Redesigning a nanobody against a carboxypeptidase regulatory-like domain

The target is a carboxypeptidase regulatory-like domain-containing protein from Oxalobacteraceae, possibly just one domain of it. The site consists mostly of strands and loops, with a mix of charged, polar and hydrophobic residues.

Target sequence: MQIPVAGAAPSEVTSGQATYISGGVGSDEAAEMKSMASRYALEVVSVVKTEPREEYTADFRILIRDKTGKTVVDAVSEGPFFLANLPDGSYQVEAIQNDLRKLQRVLIKKGTHQRLVFVWPR

Starting binder, a 125-residue nanobody: QVQLQESGGGTVQPGGSLKLSCSAAPELASRLKLVGWFRQAPGQEREFVAGIGRLSGRTYYADSVKGRFTISRDNAMNAVYLQMNSVKAEDTAVYYCAAPRYFIGKPTEDTFDYWGQGTQVTVSS

Backbone model:
């Protein structure tokens, strides 16, 4: 069985005051994303329930809205890891996969790290 | 009704080129995260060939086809293409278009949920 090699590696994107990067398809890229995670205020991890264990999943939409409801990030995650820096404040993080939408809230403060895990049914 | 359908198979000389197409029914196309190609030669397991993320456009290739095959998409046509260049005798197989419900980094037959019926590619000298 052959594990595919990813095409172009993901790079950091700036959208207004937000910066983000996504990736982690394959073991080497996943390790790289994990090693970078502490440099970002927000870490989002996406997994699907499979047997015998959960598996990383990618190619899902992330919407991040601030306290006023304004969308500050609207991106497609190219891997199971989505890392973002945002100004201090309260945010809603919505992940969209297939017909499912899941929402989690997070408080971003300088010097802290928040990790959210989205778990999808198979 | 067939949810994924391949086309473009046929006979090609070694070193030649062939383009395969995969289309999805409209109700399925909007929910697919990855579309991939597998192939199966007689007496062998289906093996992954190439895949493309429907949203990101990120491409993935088996080592045996890198530099020779290119996968691409046309979202307006709900189609995915496999451009096969510099084909070899070892590329002779039935080619299947497939898609998972979720993009998982291990593209095996077990992780793909939707399959086409297959299209024959024959490389003959």
């Amino acid at each position: 069985m052959q594990i595919p090699v990813a095409g172009a590696a993901p790079s950091e994107v700036t959208s207004g005051q937000a910066t983000y990067i996504s990736g982690g398809v394959g073991s080497d890229e996943a390790a790289e994303m994990k090693s970078m995670a502490s440099r970002y205020a927000l870490e989002v991890v996406s997994v699907v329930k499979t047997e015998p264990r959960e598996e990383y999943t990618a190619d899902f939409r992330i919407l991040i809205r601030d306290k006023t409801g304004k969308t500050v990030v609207d991106a497609v995650s190219e891997g199971p890891f989505f890392l973002a820096n945002l100004p201090d404040g309260s945010y809603q993080v919505e992940a969209i996969q297939n017909d499912l939408r899941k929402l989690q809230r997070v408080l971003i403060k300088k010097g802290t790290h928040q990790r959210l895990v989205f778990v999808w049914p198979r | 009704q067939v949810q994924l359908q391949e086309s473009g198979g046929g006979t090609v000389q070694p070193g030649g080129s062939l383009k395969l197409s995969c289309s999805a029914a409209p109700e399925l196309a909007s929910r697919l995260k990855l579309v991939g190609w597998f192939r199966q030669a007689p007496g062998q397991e289906r093996e992954f060939v190439a895949g493309i993320g429907r949203l990101s456009g990120r491409t993935y290739y088996a080592d045996s086809v890198k530099g020779r095959f290119t996968i691409s998409r046309d979202n307006a046509m709900n189609a995915v293409y496999l451009q096969m260049n510099s084909v070899k005798a070892e590329d002779t197989a039935v080619y299947y278009c497939a898609a998972p419900r979720y993009f998982i980094g291990k593209p095996t037959e077990d992780t793909f949920d939707y399959w086409g019926q297959g299209t024959q590619v024959t490389v003959s000298s």

All structures and shifts in binding are computed predictions that no measurement has checked. Numbering is sequential along each chain, not by an antibody scheme. Residues are the binder's unless marked as the target's, and each round is compared with the best design so far.

1. Does P107→F, in CDR3, favour binding or disfavour it? Result: it is predicted to favour it. The starting design has no reliable placement on the target, whereas F107 now rests against target V5 and V25. An aromatic ring on these valines plausibly provides a hydrophobic foothold. The change is kept.

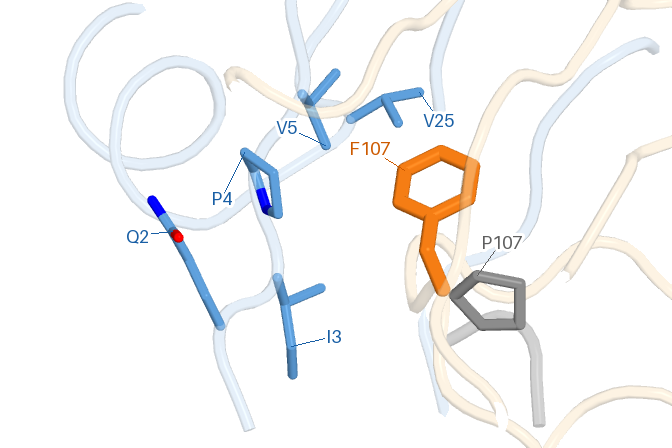
P107→F beside target P4, V5 and V25, with the old side chain gray, the new one orange and target residues blue. These views use one predicted model apiece and draw its polar contacts as dashes; a bond that most other predictions lack is treated as absent in the text.

2. Does K33→N, in CDR1, make this a weaker binder? Result: not weaker; it is predicted to be far stronger. K33 lies against target Q97 and hydrogen-bonds to target N98. N33 instead hydrogen-bonds to target Q97 and the backbone of target D59, while S30 gains a bond to target D99. The short amide seems well sized to bridge two target strands. The change is kept.

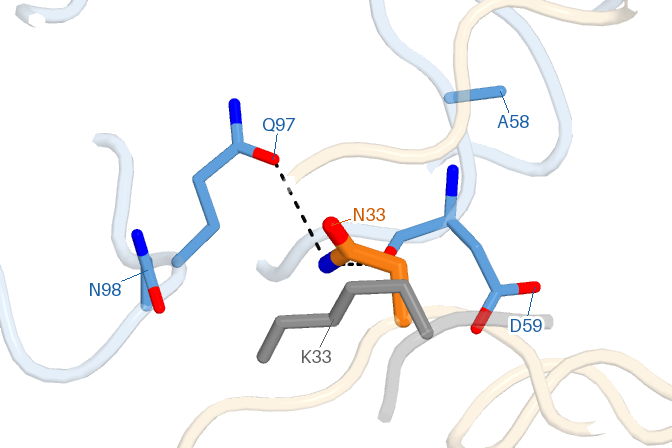
K33→N with target A58, D59, Q97 and N98.

3. How does L55→Y, in CDR2, alter binding? Result: it erodes predicted binding. Both residues touch target D59, F60, R61 and V76 and hydrogen-bond to that aspartate through their backbone. The contacts do not explain the loss, though the larger, more polar ring may fit less comfortably. L55 stays.

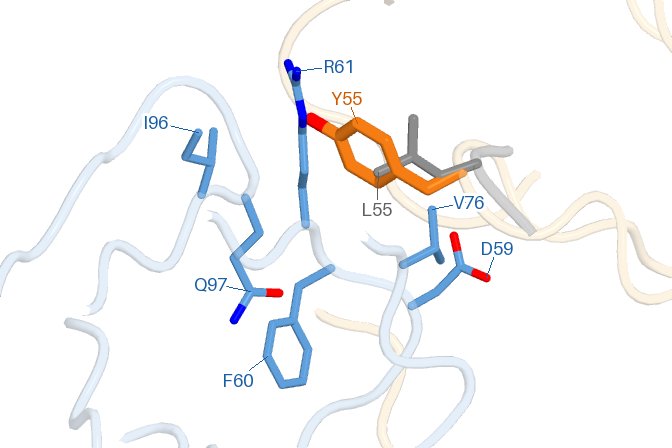
L55→Y with target D59, F60, R61 and V76.

4. Does the S30→R/Y102→D/K106→R variant bind less or more avidly? Result: far less avidly, as modelled. In CDR3, Y102 spans target V48, T57, Q97, N98, W120 and P121, but D102 reaches only the valine. In CDR1, R30 loses the serine's bond to target D99, while R106 in CDR3 preserves the salt bridge to target E55. Lost packing at 102 is a likely cause, though it is not tested alone. None is kept.

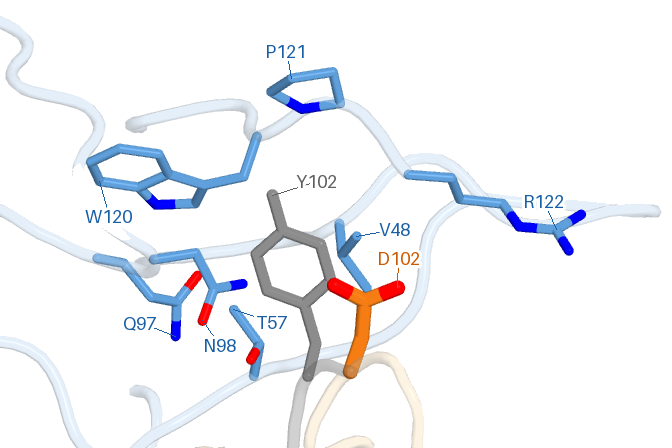
Y102→D with target V48, Q97, N98, W120 and P121.

5. After L32→Y/Y102→R/I104→T, does the binder attach better than before? Result: yes, it is predicted to attach better. R102 still lies along target V48, Q97, W120 and P121, and hydrogen-bonds to target Q97 and P121. Y32 in CDR1 grazes target N98, where leucine has no lasting contact, and T104 in CDR3 loosens the packing on target E55 and Y56. Arginine's reach and polar tip may help, but the credit cannot be divided. All three are kept.

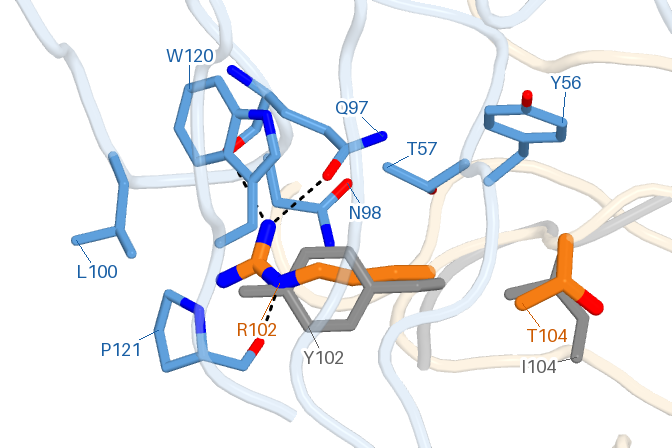
Y102→R/I104→T with target Y56, Q97, W120 and P121.

6. Does D113→E, in CDR3, favour binding or disfavour it? Result: neither, the prediction suggests. D113 only brushes target R122, and E113 makes no lasting contact, so little seems to be at stake. D113 stays.

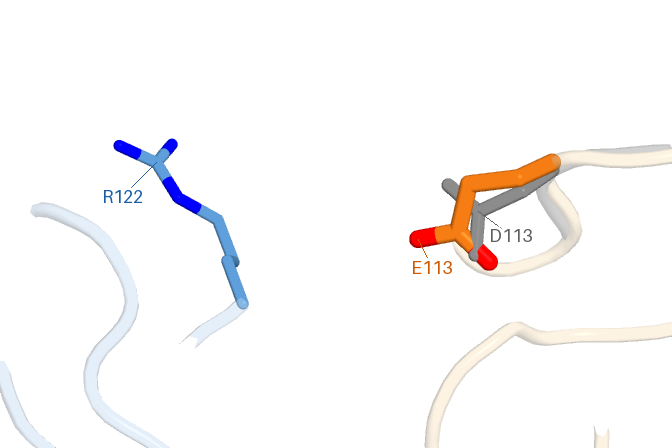
D113→E with target R122.

7. Does N33→Q/R54→L/T104→I weaken the binder? Result: yes, it is predicted to be far weaker. N33 now hydrogen-bonds to the backbones of target A58 and D59, and Q33 retains only the first bond. L54 in CDR2 keeps its backbone bond to target D59, and I104 settles against target V48 and E55. The longer amide may spoil the fit at 33, although R58 also loses a salt bridge to target E78. None is kept.

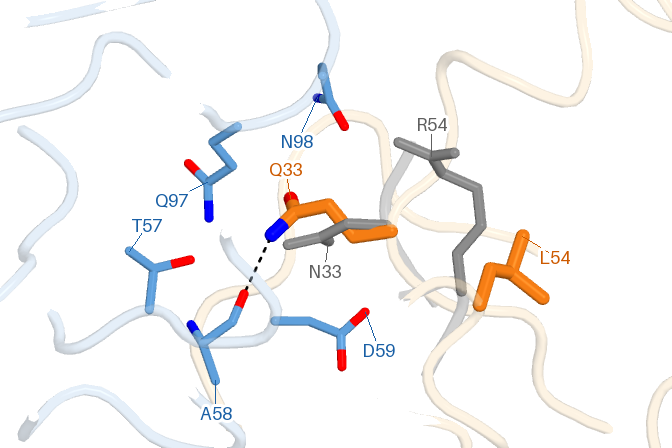
N33→Q/R54→L with target A58, D59 and Q97.

8. What does R54→E do to binding? Result: it leaves predicted binding about as it is. Position 54 bonds to target D59 through its backbone, which probably explains why even a charge reversal is tolerated. R54 stays.

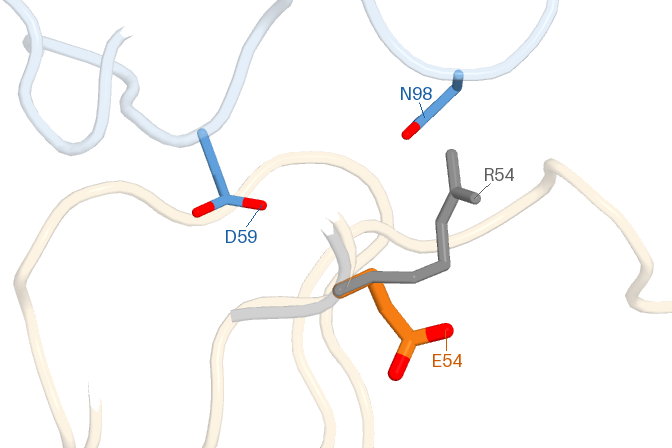
R54→E with target D59 and N98.

9. Is the target bound less or more avidly with G53→A/T59→S/F103→N? Result: far less avidly, by prediction. In CDR3, N103 keeps the backbone bonds to target T57 and A58 and adds a bond to target D59, but gives up the ring's contact with target V25. In CDR2, A53 and S59 only skim the target, and neighbouring R54 loses its backbone bond. Either the missing ring or crowding at 53 could be responsible. None is kept.

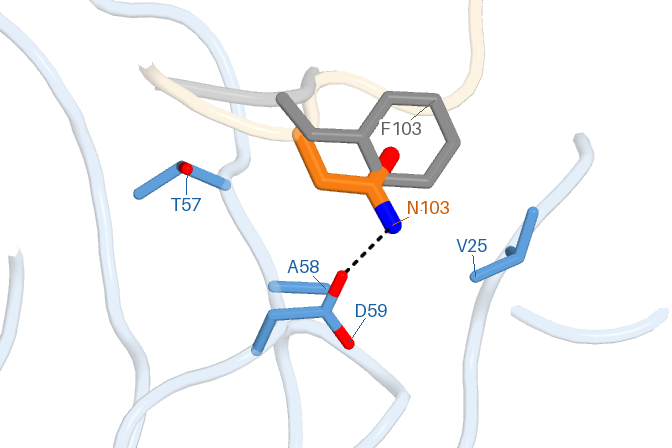
F103→N with target V25, T57, A58 and D59.

10. Does the binder attach better after S30→A/F103→Y/G105→R? Result: no, it is expected to attach far less well. A30 loses the backbone bond to target D99, and Y103 loses both the packing on target V25 and the backbone bond to target A58. R105 in CDR3, like the glycine, makes only glancing contact. The whole binder shifts, so the cause is hard to locate. None is kept.

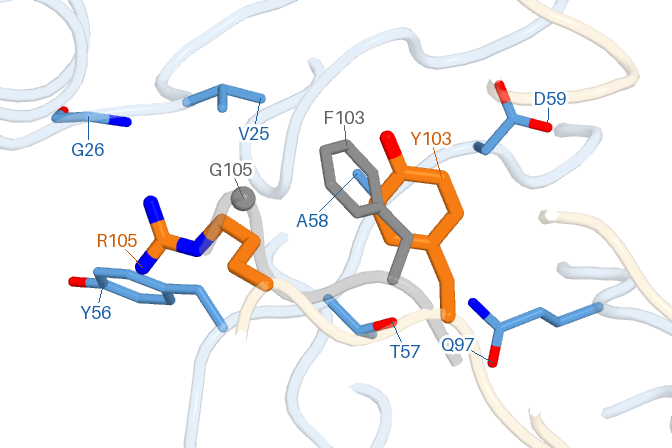
F103→Y/G105→R with target V25, Y56, T57, A58 and D59.

11. Is S30→T favourable or unfavourable for binding? Result: neither, it seems from the model. Threonine preserves the backbone-to-backbone bond with target D99 and adds some packing there, to no evident benefit. S30 stays.

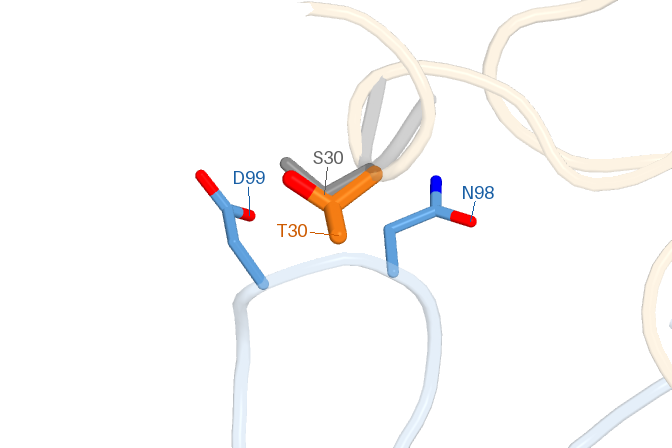
S30→T with target N98 and D99.

12. Is the binder weaker with Y32→K/R54→H/G105→F? Result: yes, it is predicted to be weaker. Contacts at 32 and 54 are unaltered, and F105 gains broad packing on target V25, Y56, T57, A58 and P80. However, N33 loses its bonds to the backbones of target A58 and D59, and S30 its bond to target D99. The added packing apparently fails to repay these losses. None is kept.

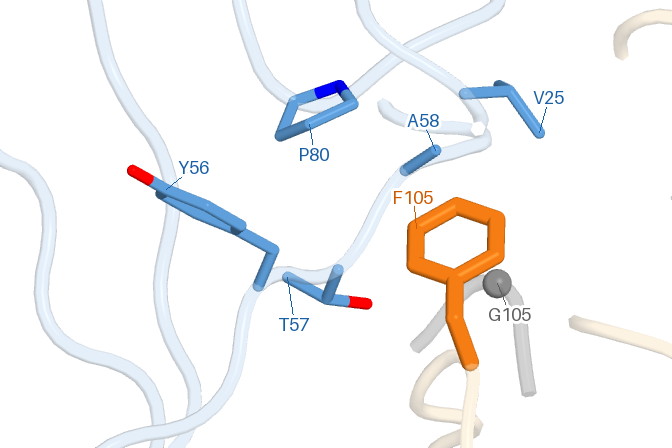
G105→F with target V25, Y56, T57, A58 and P80.

13. How does Y32→H affect binding? Result: computed binding stays much the same. Either ring only grazes target N98, which suggests a position at the edge of the interface. Y32 stays.

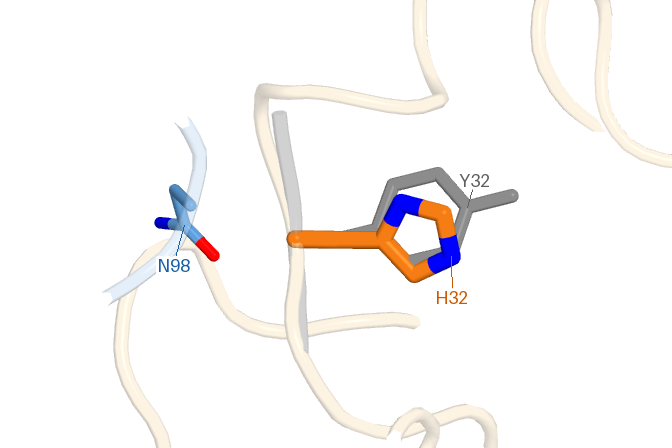
Y32→H with target N98.

14. Does the T108→D variant bind less or more avidly? Result: about equally avidly, as modelled. Neither residue at this CDR3 position holds a contact with the target, so the new charge appears to have no partner. T108 stays.

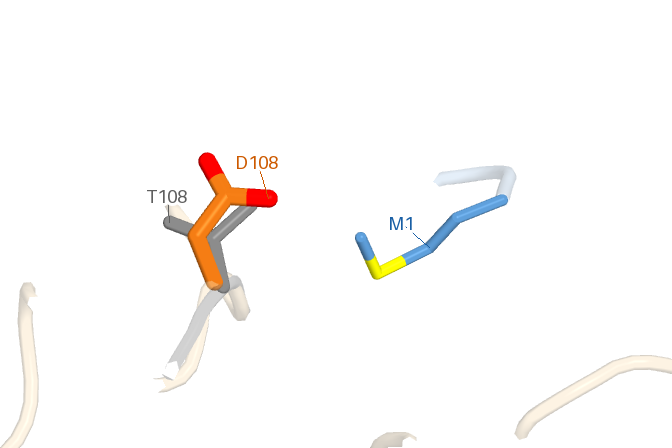
T108→D with target M1.

15. After R102→V, does the binder attach better? Result: no, it is predicted to attach far less well. Valine touches only target V48, giving up the packing on target Q97, W120 and P121 and all of arginine's hydrogen bonds. N33 also loses its bond to target D59. This single change isolates position 102, and together with the tyrosine and aspartate variants it suggests that reach matters here. R102 stays.

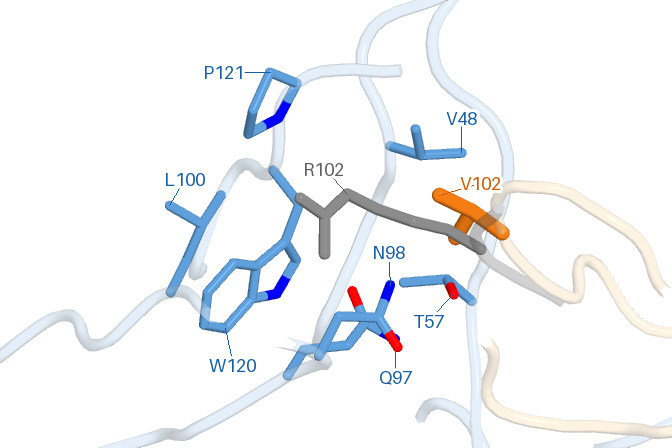
R102→V with target V48, Q97, W120 and P121.

16. Does T108→N favour binding or disfavour it? Result: neither, according to the prediction. Like threonine and aspartate, asparagine finds no lasting partner on the target. T108 stays.

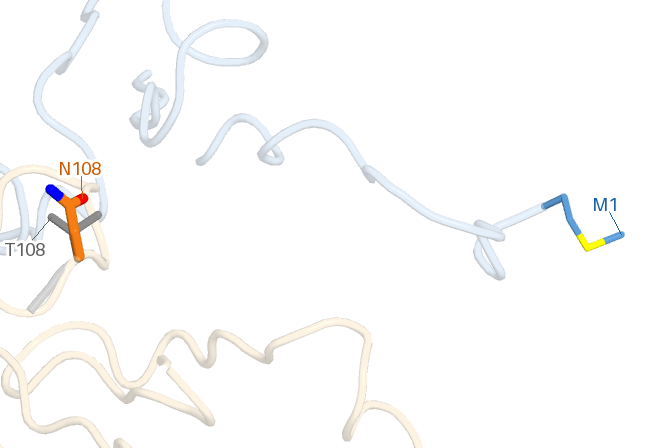
T108→N with target M1.

17. Does Y32→F/R58→K/Y60→H make a weaker binder? Result: yes, a far weaker one in the model. In CDR2, K58 keeps the salt bridges to target E29 and E78 but loses arginine's packing on target V25. H60 still touches that valine, F32 still grazes target N98, and S30 loses its backbone bond to target D99. Charge alone may not suffice at 58, but these modest differences do not fully explain so large a drop. None is kept.

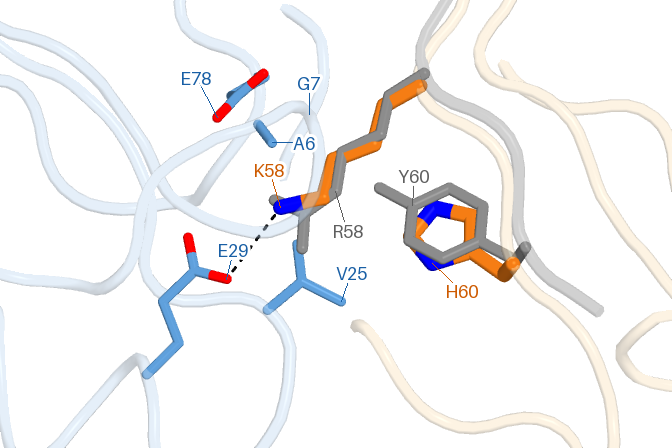
R58→K/Y60→H with target V25, E29 and E78.

The best design overall comes from round 5. It carries L32→Y/K33→N/Y102→R/I104→T/P107→F, has a confidently modelled interface, and is predicted to bind far better than the start.

Final sequence: QVQLQESGGGTVQPGGSLKLSCSAAPELASRYNLVGWFRQAPGQEREFVAGIGRLSGRTYYADSVKGRFTISRDNAMNAVYLQMNSVKAEDTAVYYCAAPRRFTGKFTEDTFDYWGQGTQVTVSS

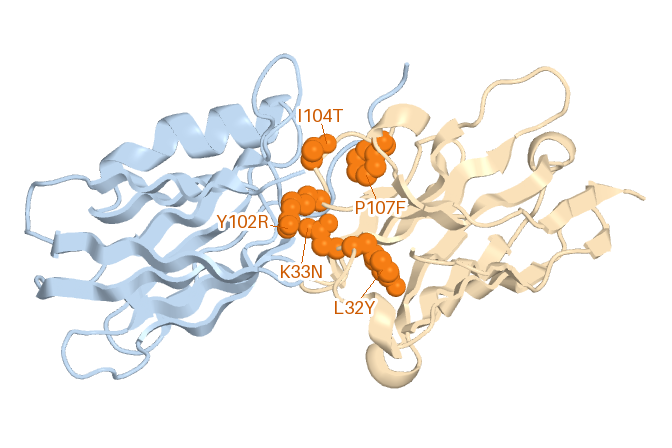
The final complex, with the target pale blue, the binder pale orange and side chains that differ from the start as orange spheres.

For this target, the predictions favour a short amide at 33 that bonds to the backbone of target A58 and D59. At 102 they favour a long, hydrogen-bonding side chain such as arginine that reaches target Q97, W120 and P121. At 107 they favour phenylalanine, which ends up against target P4, and at 55 leucine over tyrosine beside target F60 and V76. Single changes support each of these choices.

Less directly, the predictions favour keeping F103, R58 and Y60 around target V25, with R58 also pairing with target E29 and E78. The modelled interface further draws on K106 opposite target E55, and on backbone bonds from residues 54 to 56 to target D59 and from S30 to target D99. Positions 30, 32, 54, 108 and 113 tolerate the single changes tried, without gain. The predictions argue against short side chains at 102, and against combinations that add packing at the expense of hydrogen bonds to the target's backbone.